# Fitting a nanobody to a polyhydroxyalkanoic acid system protein

We begin with a nanobody of 116 residues that has no dependable position on its target: the modelling cannot say with confidence where it sits. That target is a polyhydroxyalkanoic acid system protein from Candidatus Accumulibacter, or possibly one domain of it. Every structure and binding verdict here is computed, and none is measured.

The target: MPQFAMTLALPEFVRQLQPLLAGWVVTPLADGWQLQQAGRGVEIRCQPLPMLQMGALALARLQVTVAFSGGSAEQHAAFMNDFQRHFRRGGG

The starting nanobody: QVQLQESGGGLVQAGGSLRLSCVASGRTDSIDLNVWFRQAPGKERKFVAAIHRERTSYAESVKGRFTISRDNAKNTVHLQMNSLKPEDTAVYYCHSIDPFDDPEYWGKGTQVTVSS

The two are predicted to dock like this:
């Protein structure tokens, strides 16, 4: 079950998540989203973490958990690669 | 991967100025927090200045003398250091954090030496 600590405010996480949701049936949860396709699901949860403090700057942080139900290992890896690409925006 | 390269250090007399640069290469489009740290011989590394998007923050010992800025078009972060004092003598490190809190990206450092 992949787990990430992210330096990102929740509203920005939600905004960046939207393109990833295309093609899924999405059910909001109290602290996340349930994504469903035929034969597989993905649960994404966000919990606040203590802020990152740099002098007077205070930056929001999130614990993000991705849980899979059904699907192949290849499908899980593909989802995680796509997830990371949406948030990292790097060449790799 | 992100690689960071500092430049602009050197020897300067007290009261003088230096401008440090940190050029980022590689996977840089997710980085929106840049930090300068410094480490004097035998001391722990200390926070100097940070820039996140348009917000800046400074250690109390450098406020009014140092200015951090970022040029996103060139993937470069600058530290303008004015009114330098001998206690500013240190290796200055550039540091970047991306949204995933992956292993921190650090430069190799640039030496600043301020003589009295």
């Amino acid at each position: 079950m992949p787990q990430f600590a992210m330096t990102l405010a929740l509203p920005e996480f939600v905004r960046q998540l939207q393109p990833l949701l295309a093609g899924w049936v999405v059910t909001p949860l109290a602290d996340g989203w349930q994504l469903q396709q035929a034969g597989r699901g993905v649960e994404i949860r966000c919990q606040p973490l203590p802020m990152l403090q740099m002098g007077a700057l205070a930056l929001a942080r999130l614990q993000v958990t991705v849980a899979f139900s059904g699907g192949s290992a290849e499908q899980h890896a593909a989802f995680m690669n796509d997830f990371q690409r949406h948030f990292r925006r790097g060449g790799g | 991967q992100v690689q960071l390269q500092e430049s602009g250090g050197g020897l300067v007399q007290a009261g003088g100025s230096l401008r440090l640069s940190c050029v980022a290469s590689g996977r840089t489009d997710s980085i929106d927090l840049n930090v300068w740290f410094r480490q004097a011989p035998g001391k722990e590394r200390k926070f100097v200045a940070a820039i996140h998007r348009e917000r800046t923050s400074y250690a109390e010992s450098v406020k009014g003398r140092f200015t951090i800025s970022r040029d996103n078009a060139k993937n470069t972060v600058h530290l303008q250091m004015n009114s330098l004092k001998p206690e500013d003598t240190a290796v200055y490190y550039c540091h970047s954090i991306d949204p995933f809190d992956d292993p921190e990206y650090w430069g190799k450092g640039t030496q600043v030496t301020v003589s009295s």

Residues are numbered sequentially along each chain, without an antibody numbering scheme. In each round a script makes one or more swaps in the running best, and we compare the variant with that design.

## 1. Positions 57, 98 and 101

Binding to the target under S57->V in CDR2, with D98->F and D101->Y in CDR3, is predicted to be impaired. Three small polar side chains give way to more hydrophobic ones, but neither design docks convincingly, so we have no contacts to explain the drop. We keep the starting design.

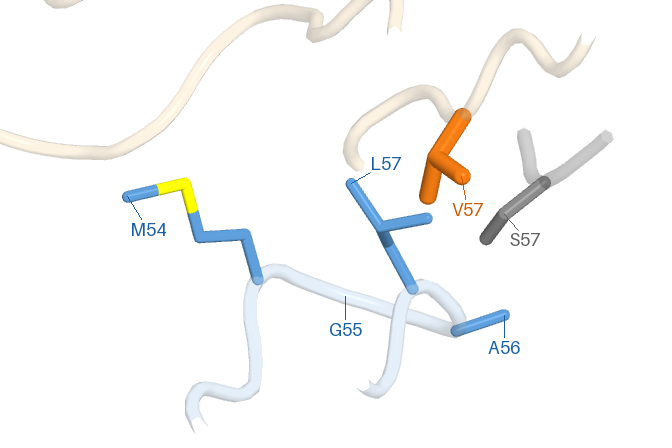
The S57->V swap, with the old side chain in gray, the new one in orange and target M54, G55, A56 and L57 in blue. The close-ups each come from a single predicted structure, whose polar contacts are dashed; the description keeps to bonds found in a majority of the models.

## 2. Position 56

The T56->I variant looks, in the prediction, like neither a better nor a worse binder than the running best. This CDR2 residue trades its hydroxyl for extra hydrocarbon, and the placement stays uncertain. Threonine remains.

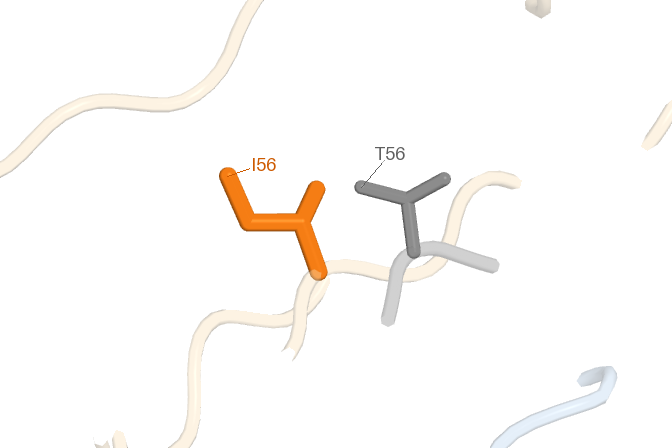
The T56->I swap, with no target residue near enough to be drawn.

## 3. Positions 29, 57 and 102

Predicted binding after D29->Q, S57->K and D102->Y: reduced, tentatively. With one swap in each CDR, the nanobody loses two negative charges and gains a positive one. It still finds no settled position, and we cannot single out a cause. All three swaps are dropped.

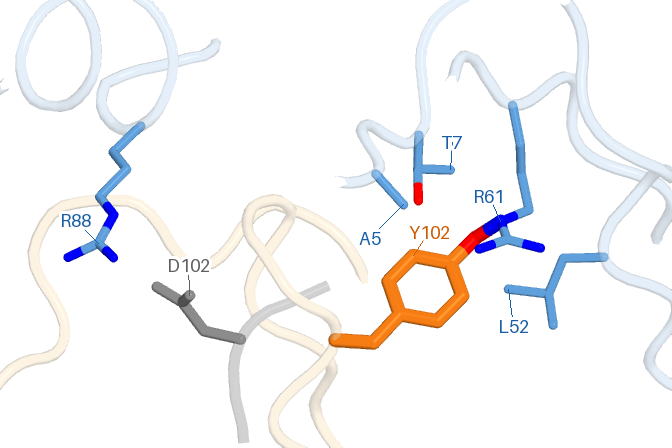
The D102->Y swap, shown with target A5, T7, L52, R61 and R88.

## 4. Position 50

The computed binding verdict for A50->L in the binder: worsened. Leucine needs considerably more room than alanine at this CDR2 position, though without a reliable complex, crowding is only a guess. Alanine stays.

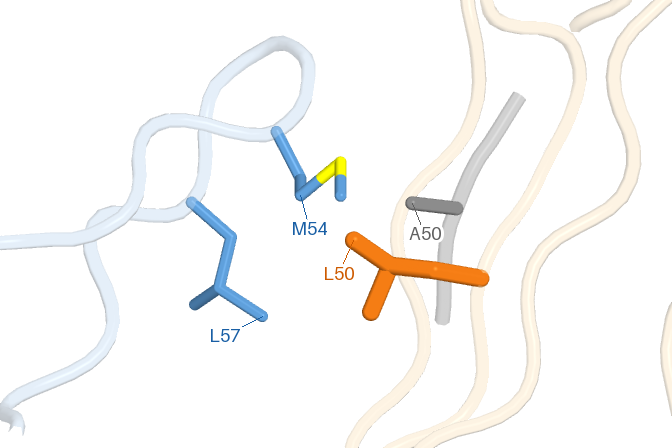
The A50->L swap, shown with target M54 and L57.

## 5. Position 101

Binding under D101->S is expected to be impaired. CDR3 gives up a negative charge, as it did here in round 1, so the acid may be useful. The docking is too uncertain to identify a partner for it, and we keep the aspartate.

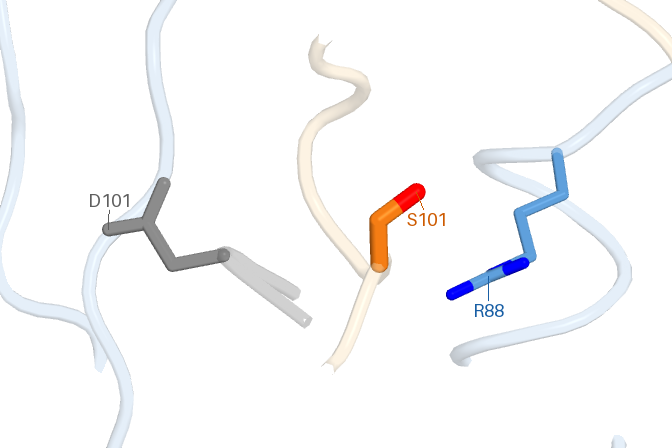
The D101->S swap near target R88, with the old binder laid onto the new pose.

## 6. Position 100

The F100->D variant is modelled as a worse binder than the running best. An aromatic ring in CDR3 becomes a short, charged side chain, which is generally costly to bury. Neither version has a trustworthy pose in which to check that idea. Phenylalanine stays.

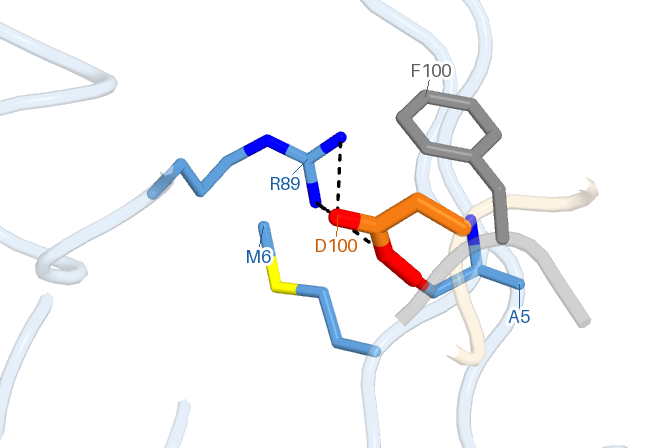
The F100->D swap near target A5, M6 and R89, with the old binder laid onto the new pose.

## 7. Position 100 again

Predicted binding after F100->I: unchanged, tentatively. Isoleucine preserves the hydrophobic character that aspartate removed, which suggests that this character matters more than the ring itself. But the nanobody's position is still unresolved, so the evidence is thin. We continue with the starting design.

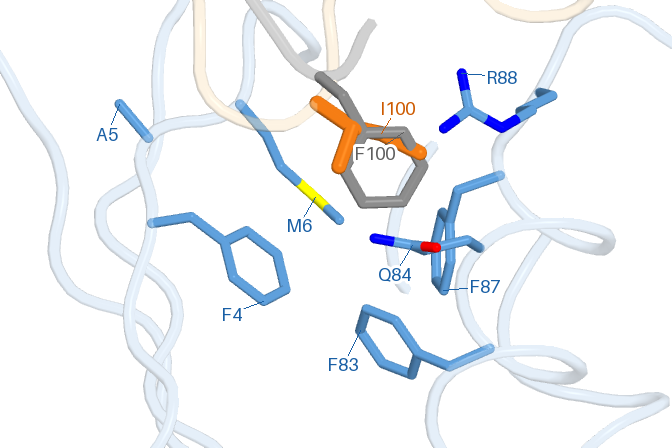
The F100->I swap, shown with target F4, M6, F83, Q84, F87 and R88.

## 8. Position 53

Our computed verdict on R53->H in the binder: steady. A long, positive side chain in CDR2 becomes a shorter, mostly neutral ring, and no clear binding mode emerges. Arginine stays.

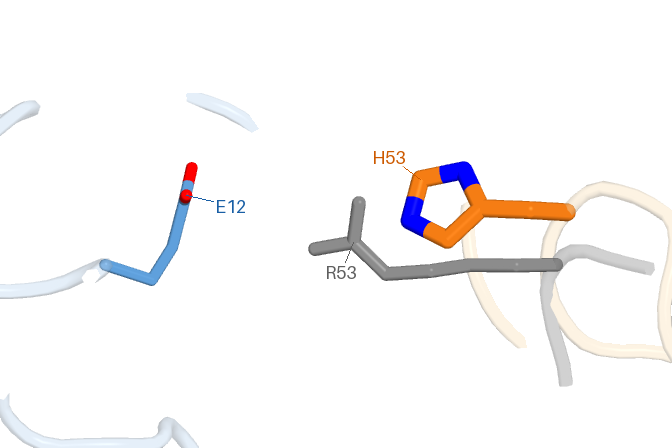
The R53->H swap, shown with target E12.

## 9. Positions 97, 102 and 103

Binding under I97->R, D102->G and P103->G together is predicted to be greatly improved. For the first time we have a pose we can read. In CDR3, binder R97 rests against L52 on a target strand, although it also comes near the like charge of target R61. Binder G102 makes a backbone-to-backbone hydrogen bond with target A5, while binder G103 has no lasting contact.

Glycine allows backbone shapes that other residues resist, proline especially, so the loop may now be free to lie along the target's strand. The swaps arrive together, and none can take the credit alone. All three enter the new running best.

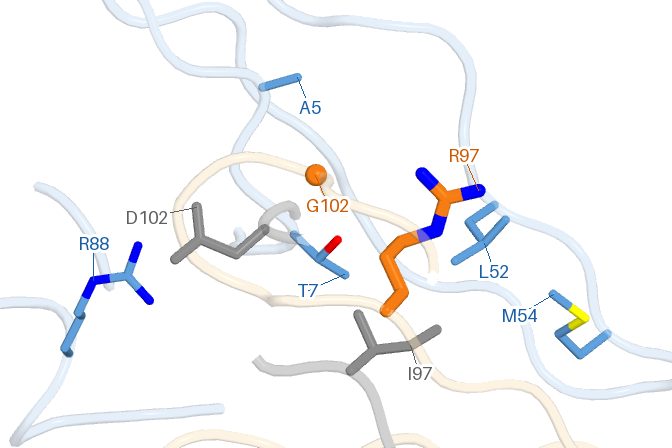
The I97->R and D102->G swaps, shown with target A5, T7, L52, M54 and R88.

## 10. Position 30

The S30->D variant looks like a better binder than the running best in the modelling. The serine in CDR1 only grazes target R88 and G92. Aspartate settles against R88, in a target loop, and forms a salt bridge with it. Pairing opposite charges is the likely source of the gain, and we carry D30 forward.

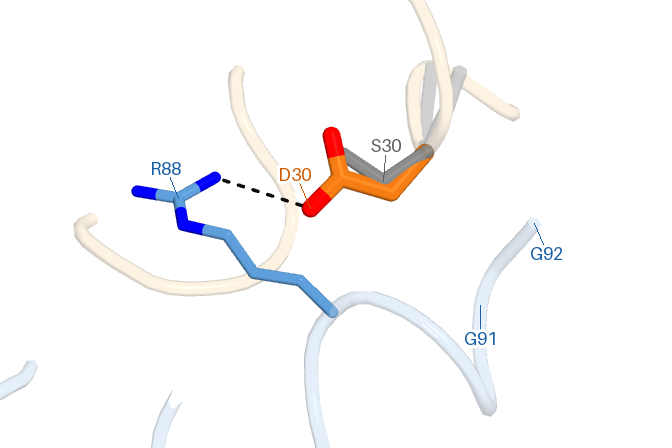
The S30->D swap, shown with target R88, G91 and G92.

## 11. Position 98

Predicted binding after D98->S: sharply reduced. The aspartate in CDR3 has its own salt bridge to target R88, whereas serine makes no persistent contact.

The effects spread along the loop. Binder F100 loses touch with target F83 and R88, and binder D101 gives up its salt bridge to R88, instead lying against target A5 and hydrogen bonding backbone to backbone. So D98 may help arrange its neighbours as well as supply a charge. We keep it.

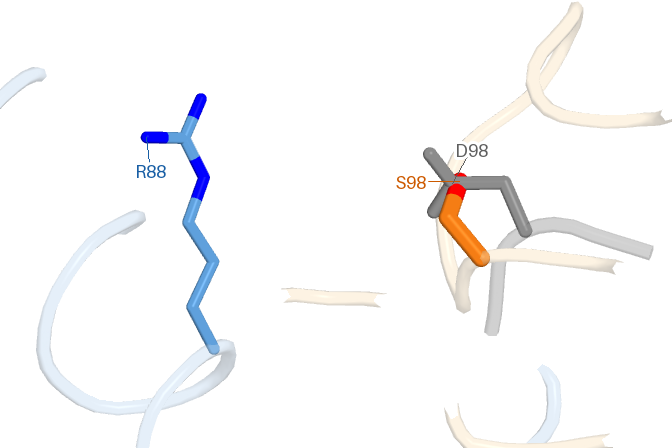
The D98->S swap, shown with target R88.

## 12. Position 30 again

The computed verdict for D30->L in the binder: worsened. Leucine still leans on target R88, but it cannot form the salt bridge. Set beside the serine result, this suggests that touching the arginine is not enough and that the negative charge is what helps. D30 stays.

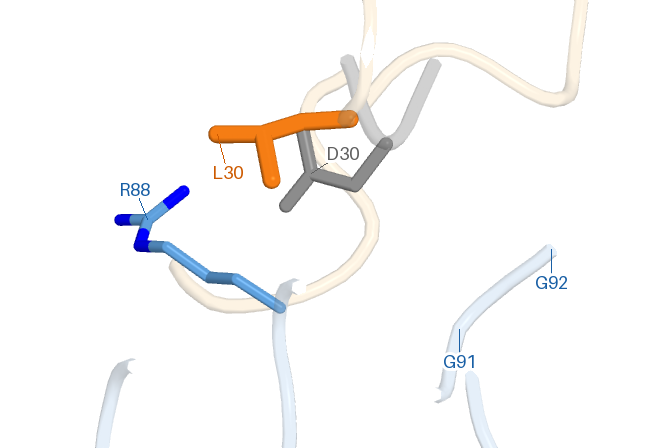
The D30->L swap, shown with target R88, G91 and G92.

## 13. Positions 27, 98 and 102

Binding under R27->K, D98->N and G102->R is predicted to be severely impaired. The variant no longer docks reliably. In CDR1, lysine retains a positive charge where binder R27 sits near the equally positive target R88. In CDR3, asparagine removes the charge that pairs with R88, and a bulky arginine replaces the glycine bonded to target A5. Either CDR3 swap is a plausible cause, but we cannot separate the three, and none is kept.

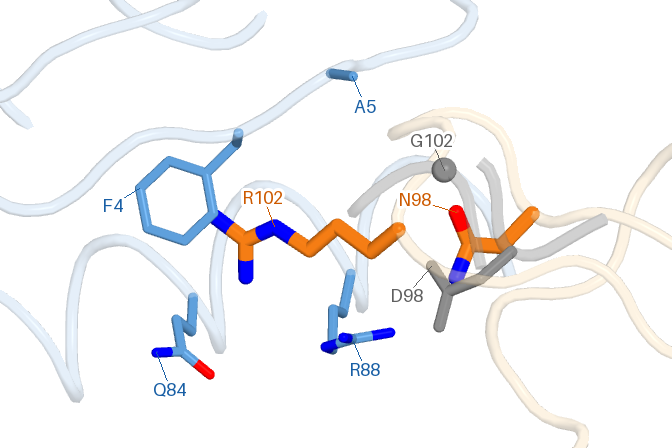
The G102->R and D98->N swaps near target F4, A5, Q84 and R88, with the variant laid onto the earlier design's pose.

## 14. Position 98 again

The D98->Y variant is modelled as a far worse binder than the running best. A large, neutral ring replaces the acid that pairs with target R88, and the pose becomes uncertain. Since little serine also fares badly, bulk alone is an unlikely explanation. This loop seems to need aspartate's charge or the shape it supports, and D98 remains.

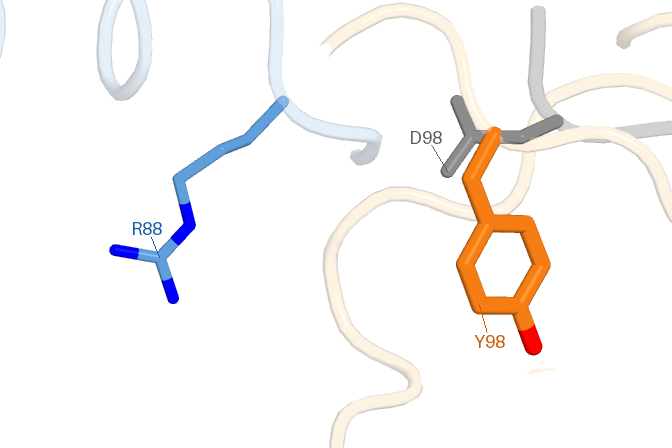
The D98->Y swap, shown with target R88.

## 15. Position 97

Expected binding after R97->Y: greatly reduced. You might think tyrosine would suit target L52 while relieving the repulsion from target R61, yet the nanobody loses its defined position. Perhaps arginine's long, flexible chain fits where a rigid ring cannot, but the contacts do not settle the question. We keep R97.

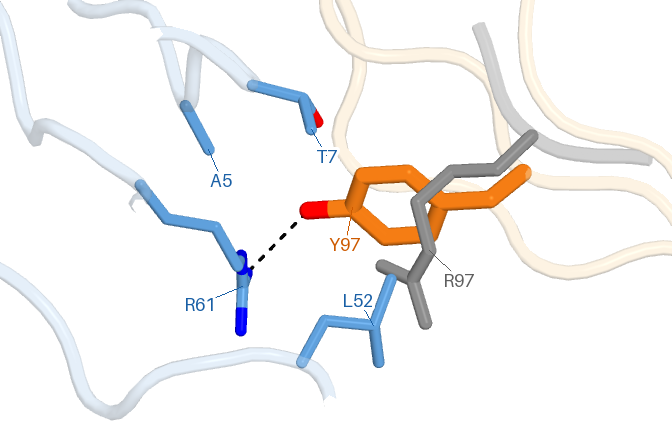
The R97->Y swap, shown with target A5, T7, L52 and R61.

## 16. Position 99

The computed verdict for P99->G in the binder: improved. Proline and glycine both make a backbone-to-backbone hydrogen bond with target T7. Meanwhile, binder D98 and D101 lose their salt bridges to target R88, so the contacts do not account for the gain.

One possibility is that a more flexible CDR3 lies more comfortably along the strand. We also learn that D98's salt bridge is not needed in every version of this loop. G99 joins the running best.

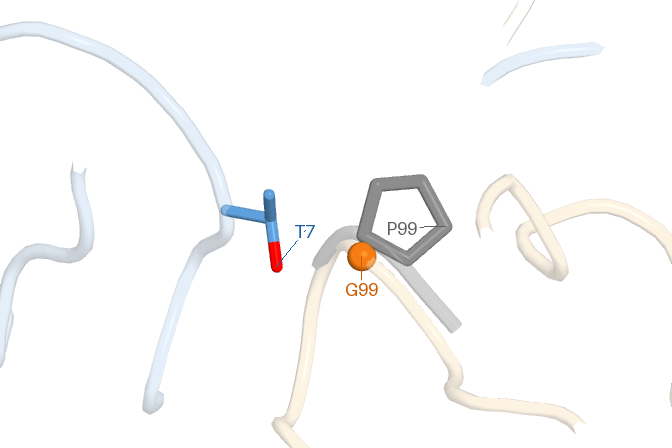
The P99->G swap, shown with target T7.

## 17. Position 57

Binding under S57->K is predicted to be heavily impaired. The serine in CDR2 hydrogen bonds to the backbone of target M54 and A56 and nestles against target L57. Lysine retains only the contact with L57, and the whole pose shifts.

Binder D30 moves off target R88 to touch and hydrogen bond with target Q84. Binder L33 picks up target L57, but binder R55 loses it, and binder A50 leaves target M54. A long side chain apparently cannot do serine's close-range job, so S57 stays.

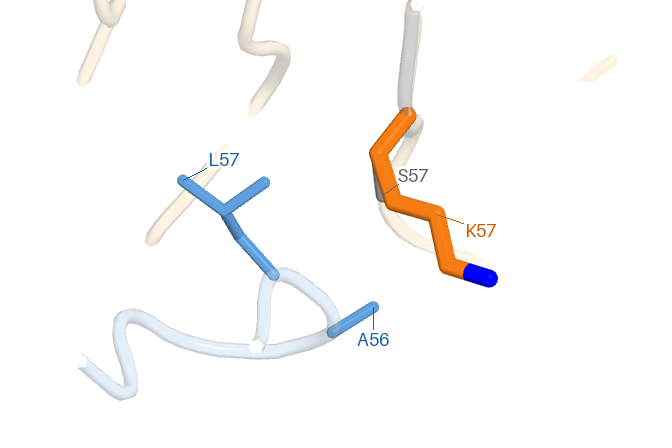
The S57->K swap near target A56 and L57, with the old binder laid onto the new pose.

## 18. Positions 27, 99 and 102

The variant with R27->L, G99->Y and G102->A looks, by prediction, like a far worse binder than the running best. No dependable pose survives. Binder R27 has no stable contact to lose, whereas binder G99 and G102 bond to the backbone of target T7 and A5. Adding side chains to those glycines may disturb the pairing, though no swap is tested alone. We discard all three.

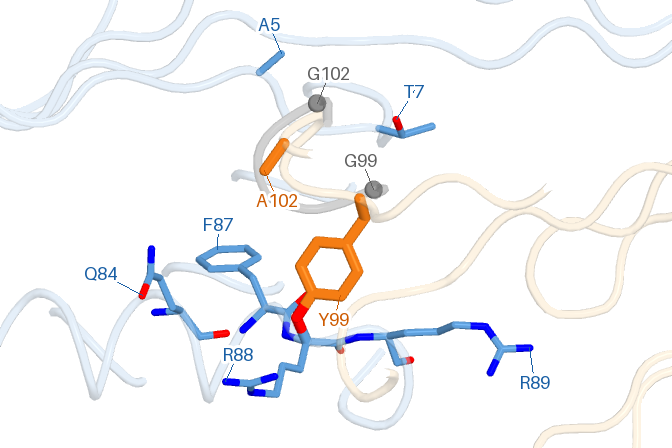
The G99->Y and G102->A swaps, shown with target A5, T7, Q84, F87, R88 and R89.

## 19. Position 57 again

Predicted binding after S57->N: reduced, tentatively. Asparagine touches target G55, A56 and L57 and preserves the hydrogen bond to the A56 backbone. It misses the bond to target M54, however, and binder A50 also loses contact with M54. As with lysine, the larger side chain seems to spoil a close fit, although the cost here is smaller. Serine stays.

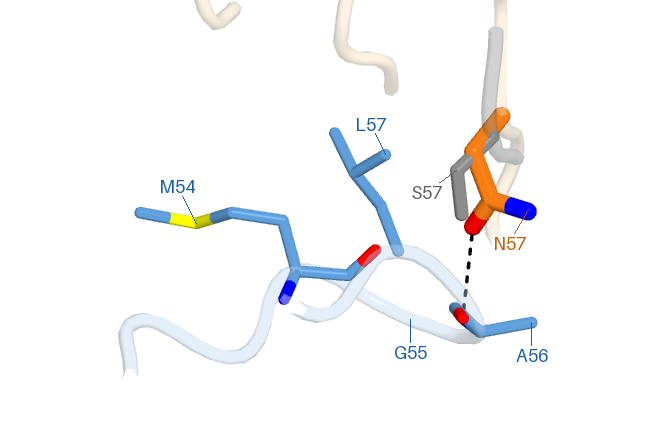
The S57->N swap, shown with target M54, G55, A56 and L57.

## What this target wants from a binder

The best design overall comes from round 16 and carries S30->D, I97->R, P99->G, D102->G and P103->G. It is predicted to bind far better than the start, with a confidently modelled interface.

Its sequence: QVQLQESGGGLVQAGGSLRLSCVASGRTDDIDLNVWFRQAPGKERKFVAAIHRERTSYAESVKGRFTISRDNAKNTVHLQMNSLKPEDTAVYYCHSRDGFDGGEYWGKGTQVTVSS

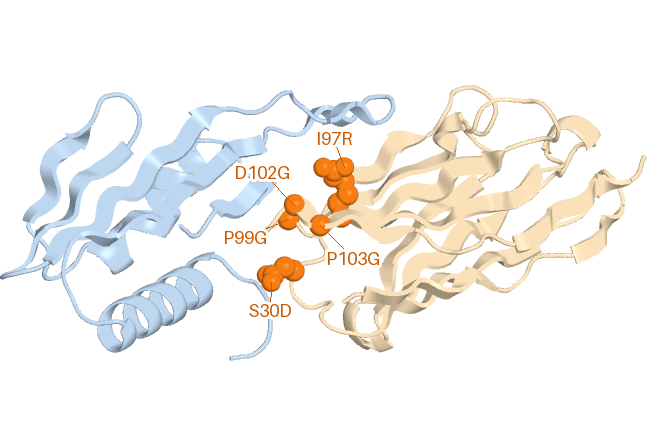
The whole final complex, with the target in pale blue, the binder in pale orange and the side chains that differ from the start as orange spheres.

The predictions favor a glycine-rich CDR3 whose backbone pairs with the target's strand, binder G99 with T7 and binder G102 with A5. Between them, binder F100 lies among target F4, M6, F83, Q84, F87 and R88, a largely hydrophobic setting that suggests a sizeable nonpolar side chain. The predictions also favor an acid at binder position 30, where aspartate pairs with target R88 and, in the final model, hydrogen bonds to the backbone of target R89.

Across the interface, binder V35, F37, F47 and A50 surround target M54, with the two phenylalanines coming from the framework. Binder L33 covers target L52 and L59, and binder H52 also meets L59. Most of these positions are untested, but nonpolar surfaces suit such partners. Beside them, binder position 57 does best with a small hydroxyl that can reach the target's backbone.

Finally, the predictions argue against bulk at binder positions 50 and 57, a charge like aspartate's at 100, and, less directly, side chains on the glycines at 99 and 102. They favor keeping binder R97 despite the like charge nearby, and keeping binder D98, whose replacement is costly in the earlier loop even though its salt bridge is absent from the final model.